User: The target is Repressor protein.

Target sequence: MTILDRIRSLANDRKVTLAELERNLNFSNGSLRKWETSTPSGDKIEKIADYFNVSVDYLLGRTKNPYTSNDDLMNTQELETLIMFRKETEDMSDDEKERFNKALFSMMKNARALAKDDSFWK

Starting binder: SRKAKLKRLLELLKGYFHEIIKAIAKRIKKSPEISEETRKRIAKKLEELIKDYEELKKIVEEQLNQ

All structures and effects on binding here are computed predictions, not measurements.

Would you expect mutating the binder from T to Y at position 38 and I to Y at position 59 to destabilise the complex?

Advisor: Yes, it is likely destabilised considerably. In binder helix 2, Y38 keeps threonine's contacts with target W121 and K122, while Y59 leaves target R99 and F100 for M92 and E96. Losing hydrophobic contact with F100 may contribute. The starting design remains the current lead.

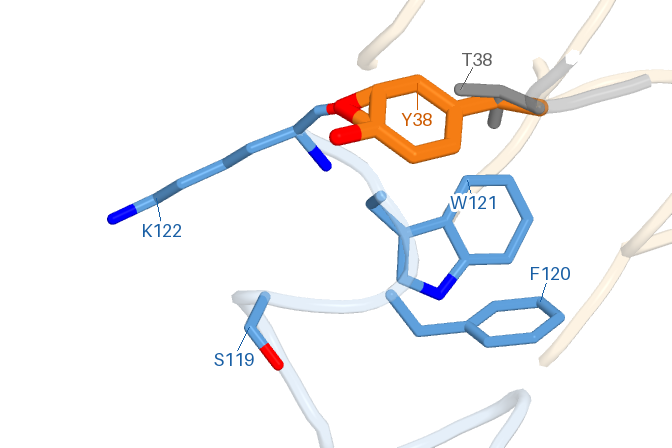
T to Y at position 38 beside target S119 to K122, with the old side chain gray, the new one orange and target residues blue. In every panel, a dashed line is a polar contact in that particular model; the text goes by what most predictions agree on, which may be fewer bonds.

User: Will R to Q at position 41, I to W at position 42 and D to V at position 52 let the binder engage more strongly?

Advisor: No, far less strongly, by prediction. The original helix 2 residues touch target L114, F120 and W121 and hydrogen-bond to S106 and N110. This design cannot be placed reliably, so its new contacts are unknown.

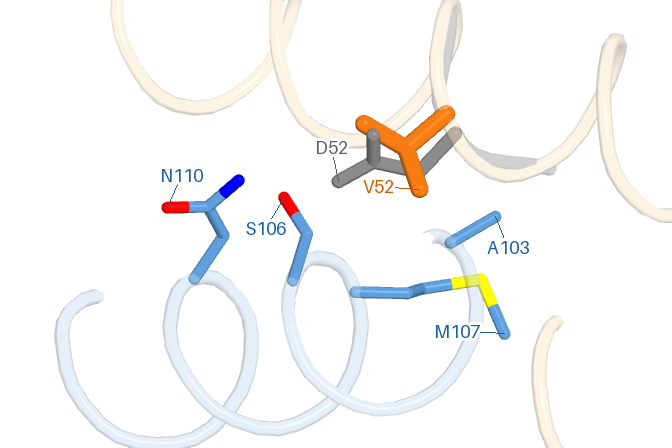
D to V at position 52, overlaid on the earlier pose near target S106, M107 and N110.

User: What happens to binding with L to Y at position 9, F to W at position 17 and Q to L at position 63?

Advisor: It likely goes down. In binder helix 1, Y9 keeps target F85 and F100 but trades E88 and T89 for M84, perhaps because its ring needs more room. Binder W17, like phenylalanine, only grazes target M107, and L63 loses glutamine's hydrogen bond to target E96.

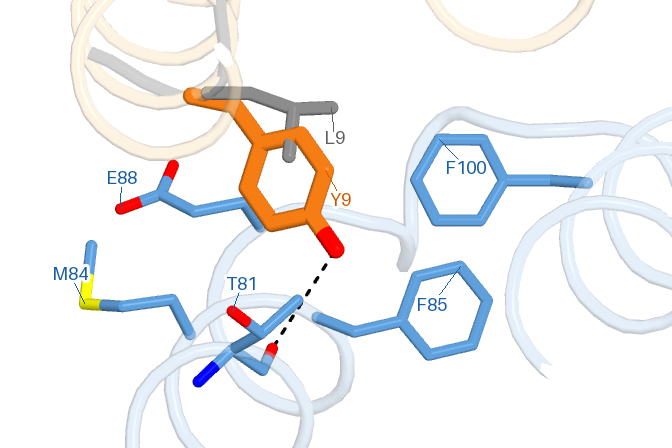
L to Y at position 9 near target M84, F85 and F100, with the old binder overlaid on the new pose.

User: Would K to I at position 5 and K to Y at position 45 destabilise the complex?

Advisor: Yes, it is likely destabilised. Binder I5 exchanges salt bridges with target E90 and D91 for contact with M84, F85 and E88. In helix 2, Y45 adds target A113 but loses the hydrogen bond to N110. The added packing apparently cannot replace these polar interactions.

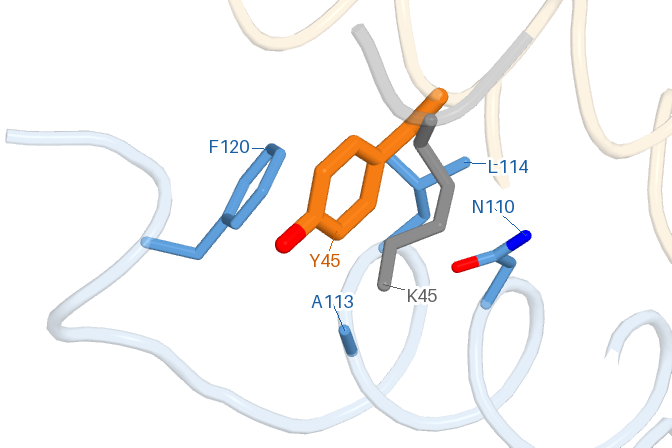
K to Y at position 45 beside target N110, A113, L114 and F120.

User: Will L to Y at position 13 and Y to P at position 53 strengthen engagement?

Advisor: No, predicted engagement is much weaker. Binder L13 originally rests against target F85, and Y53 against target M107. No dependable arrangement emerges for this design. Proline lacks a backbone amide hydrogen and may disrupt helix 2.

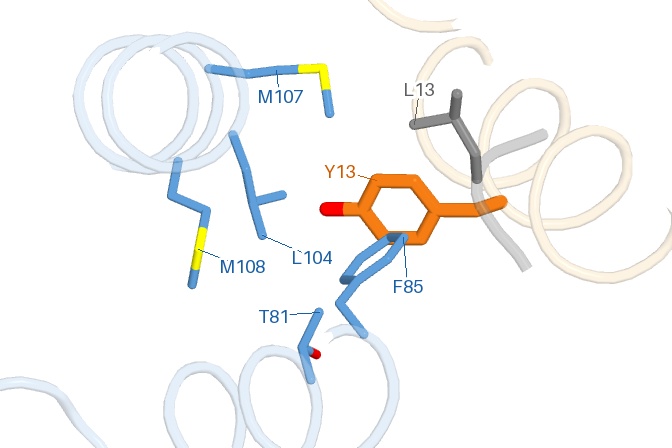
L to Y at position 13, superimposed on the earlier pose near target F85, L104 and M107.

User: What happens to binding with T to N at position 38 and Q to A at position 63?

Advisor: It likely goes up. Binder N38 keeps the hydrogen bond to target K122's backbone, adds one to S119's, and shifts its packing from W121 to F120. Binder loop residue S35 now bonds to K122 too. These gains may outweigh A63 losing the bond to target E96. This design becomes the current lead.

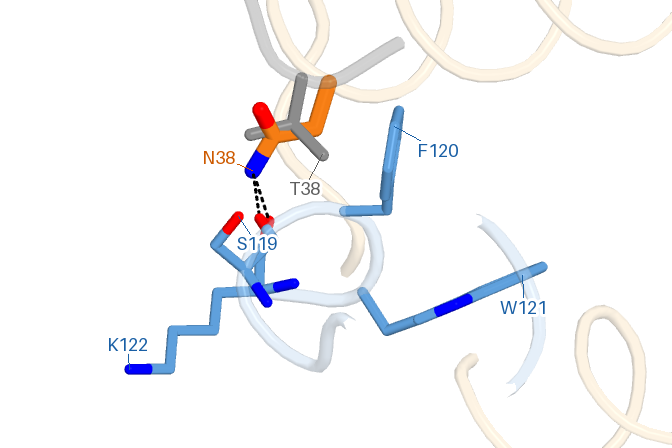
T to N at position 38 beside target S119, F120, W121 and K122.

User: Would you expect I to M at position 34 and D to N at position 52 to destabilise this new complex?

Advisor: No, stability likely stays about the same. In the binder's loop, M34 keeps target W121 and adds K122. Binder N52 preserves aspartate's hydrogen bonds to target S106 and N110, suggesting that the charge is dispensable. Neither mutation is carried forward.

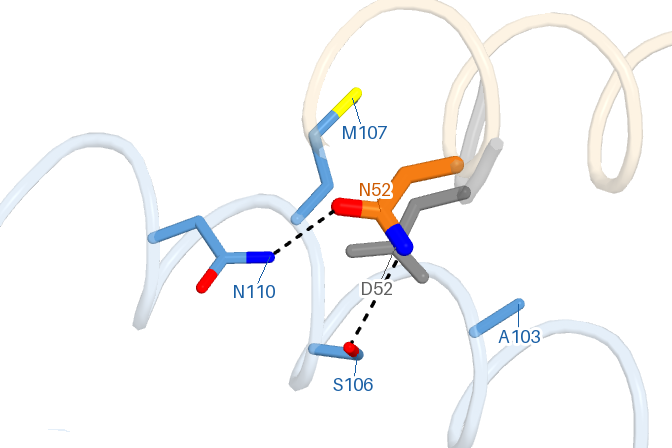
D to N at position 52 near target S106, M107 and N110.

User: Will R to E at position 41, I to D at position 59 and A to L at position 63 make the binder hold more tightly?

Advisor: No, its modelled hold is far weaker. Binder E41 loses the hydrogen bond to target S119's backbone, while L63 reaches target F100. Binder D59 gains a salt bridge with target R99, but replacing isoleucine with a charge against hydrophobic F100 may be costly.

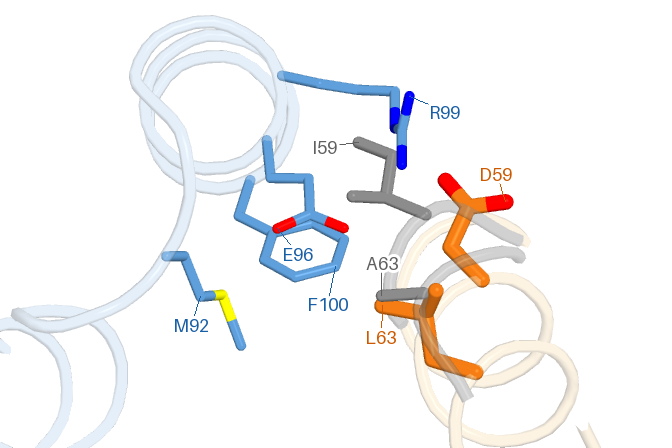
I to D at position 59 and A to L at position 63 near target M92, E96, R99 and F100.

User: How does binding respond to I to D at position 20, R to F at position 41 and E to Y at position 62?

Advisor: It likely falls sharply. In helix 1, D20 loses target M107 and sets a charge against nonpolar A111, probably a poor match. Binder F41 keeps target F120 but loses the S119 bond, and Y62 gives up the salt bridge to target R99.

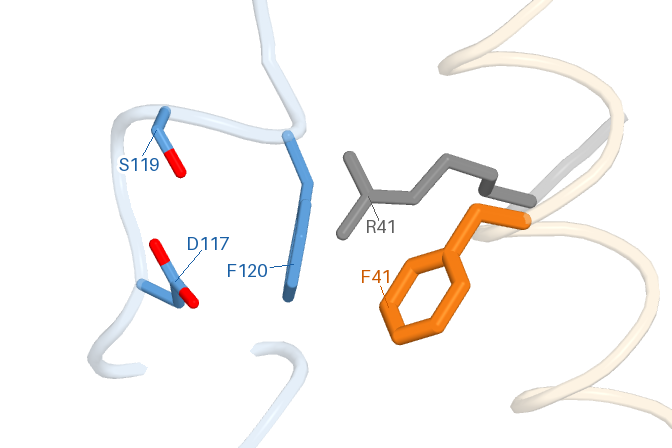
R to F at position 41 beside target D117, S119 and F120.

User: Would I to V at position 42, L to I at position 49 and I to V at position 59 destabilise the complex?

Advisor: No, it is likely stabilised. Along binder helix 2, V42 adds target L114 to F120 and W121, I49 retains target M107, N110 and A111, and V59 adds target E96 to R99 and F100. Binder E48 takes over D52's hydrogen bond to target N110. Compact, branched side chains may seat the helix better. This is now the current lead.

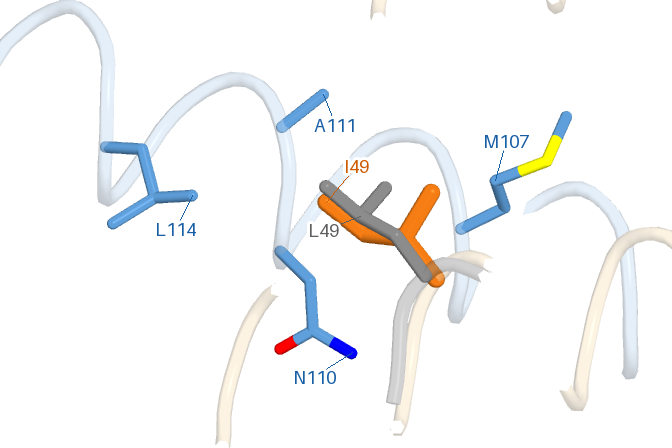
L to I at position 49 among target M107, N110, A111 and L114.

User: Will F to L at position 17, N to V at position 38 and E to K at position 55 let the binder engage more strongly?

Advisor: No, it is predicted to engage less strongly. Binder L17 makes fuller contact with target M107, but V38 loses asparagine's bonds to the target backbone. In helix 2, K55 forfeits the salt bridge with target R99, which may also repel it.

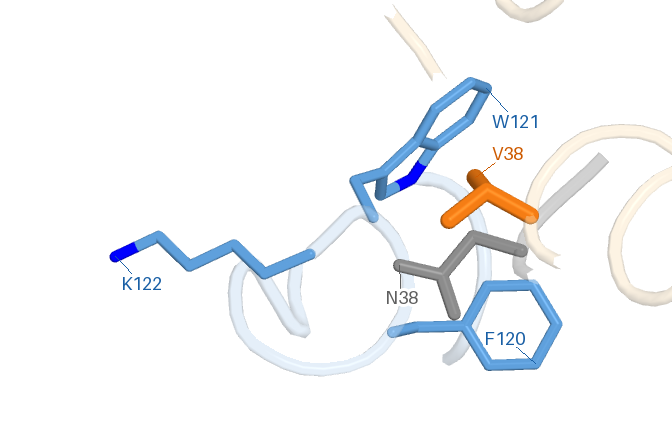
N to V at position 38 near target F120, W121 and K122, with the old binder overlaid on the new pose.

User: What happens to binding with I to Y at position 24, R to W at position 27 and S to W at position 35?

Advisor: It likely drops steeply. In helix 1, Y24 still meets target L114, but W27 loses target W121 and swaps the D118 salt bridge for a hydrogen bond. Binder W35 loses serine's bonds to target K122. These bulky rings seem to loosen the grip on the target's C-terminal end.

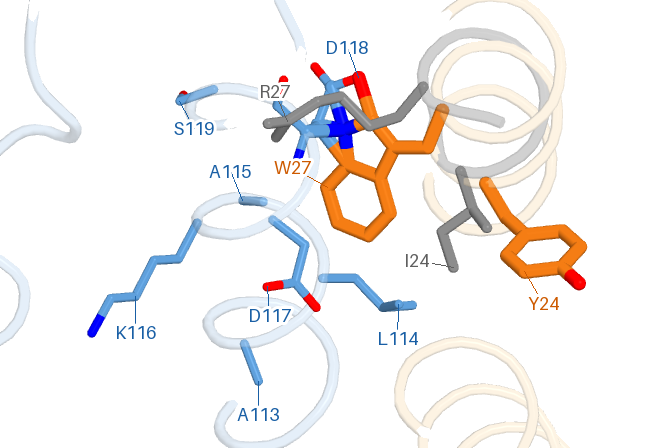
R to W at position 27 and I to Y at position 24 near target L114 and D118, with the old binder superimposed on the new pose.

User: Would you expect K to T at position 5, R to E at position 27 and N to G at position 38 to destabilise the complex?

Advisor: Yes, it is likely less stable. Binder T5 touches target E88 but loses the E90 and D91 salt bridges. Binder E27 keeps target W121 but cannot pair with acidic D118, and G38 drops the bonds to target S119 and K122. Any of these losses could contribute.

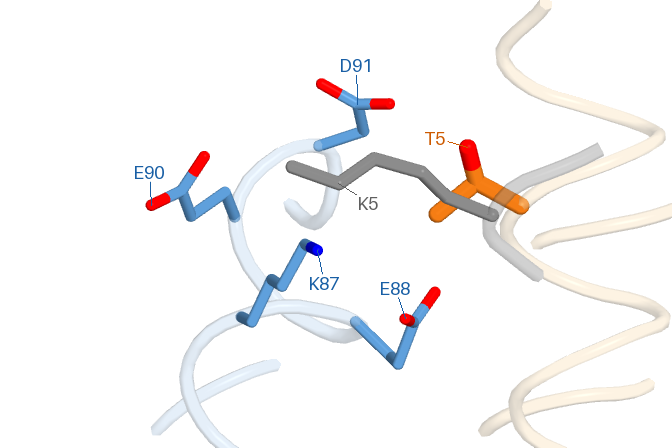
K to T at position 5 beside target E88, E90 and D91.

User: Will L to A at position 9, L to M at position 12 and S to H at position 31 strengthen engagement?

Advisor: Yes, predicted engagement is stronger. In helix 1, A9 surrenders most of leucine's packing, while flexible M12 adds target F85 to M84 and E88. Binder loop residue H31 keeps target W121, and R27 gains bonds to the backbone of target L114 and A115. Alanine may give the helix room to settle, though its own contacts don't explain the gain. This design becomes the current lead.

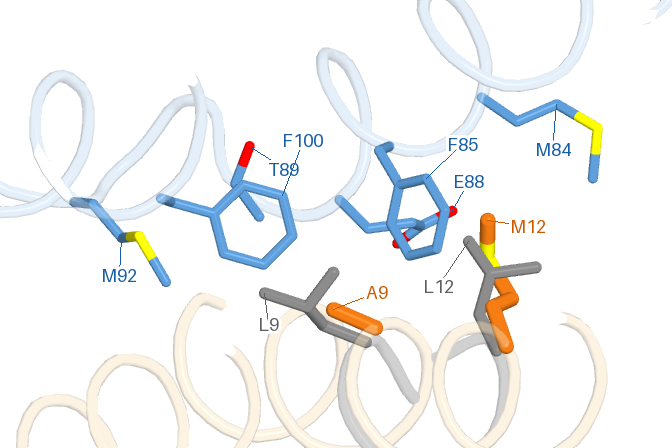
L to A at position 9 and L to M at position 12 near target M84, F85, E88 and T89.

User: How does binding change with I to Q at position 34, N to Y at position 38 and V to L at position 59?

Advisor: It likely goes down. Binder Q34 loses target W121, Y38 retains none of asparagine's steady contacts, and L59 keeps target R99 and F100 but loses M92 and E96. Both ends of helix 2 appear less well anchored.

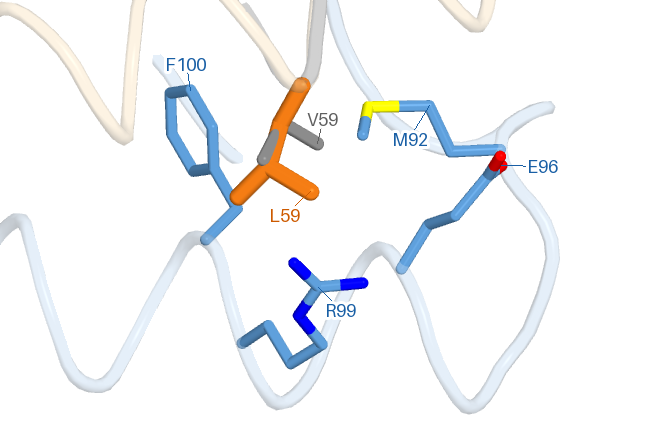
V to L at position 59 among target M92, E96, R99 and F100.

User: Would M to E at position 12, R to M at position 41 and V to L at position 60 destabilise the complex?

Advisor: No, predicted stability is about unchanged. Binder E12 keeps target M84 and F85, M41 keeps target F120, and L60 keeps target F100. They lose target E88, S119 and M92 respectively, but the surviving packing may suffice. The current lead stays.

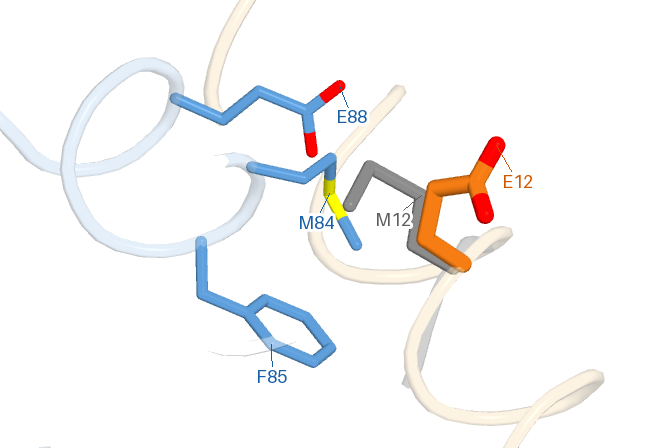
M to E at position 12 beside target M84, F85 and E88.

User: Will S to A at position 35, I to L at position 49 and E to L at position 55 let the binder engage more strongly?

Advisor: No, likely less strongly. Binder A35 keeps only its backbone bond to target K122. Binder L49 touches the same residues as isoleucine, while L55 keeps target A103 but loses the R99 salt bridge. The polar losses are a plausible cause.

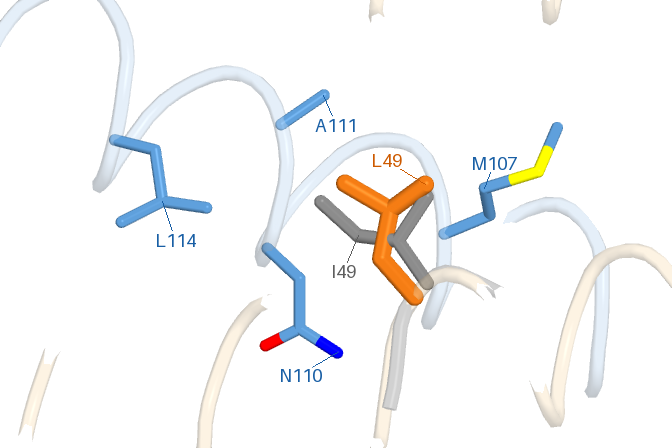
I to L at position 49 near target M107, N110 and A111.

User: Which design is best overall, and what does this target want?

Advisor: The current lead is predicted to bind far better than the start. It carries A9, M12, H31, N38, V42, I49, V59 and A63.

Its sequence: SRKAKLKRALEMLKGYFHEIIKAIAKRIKKHPEISEENRKRVAKKLEEIIKDYEELKKVVEEALNQ

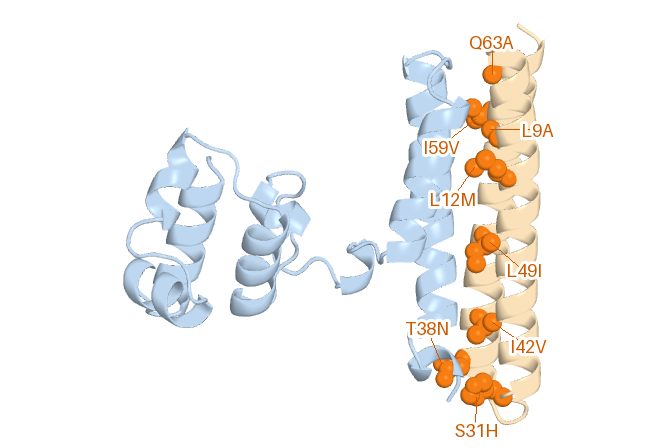
The final complex, with the target pale blue, the binder pale orange and side chains that differ from the start as orange spheres.

Mutations always come in groups here, so individual preferences are inferences. The predictions favor a largely hydrophobic binder face: M12 and L13 against target F85; Y16, I20, I49 and L56 around target M107; V59 and V60 against target M92 and F100; and I28, I34 and V42 around target W121. Compact, branched side chains seem to suit positions 42, 49 and 59, and alanine suffices at 9.

Around that face, they favor complementary charges: binder K5 with target E90 and D91, binder R27 with target D118, and binder E55 and E62 with target R99. They also favor small hydrogen-bonding residues at 35 and 38 for the target's C-terminal backbone, and aspartate or asparagine at 52 for target S106.

They disfavor breaking those charge pairs, aspartate at hydrophobic positions 20 and 59, proline within helix 2, and bulky aromatics at 27, 35 and 38.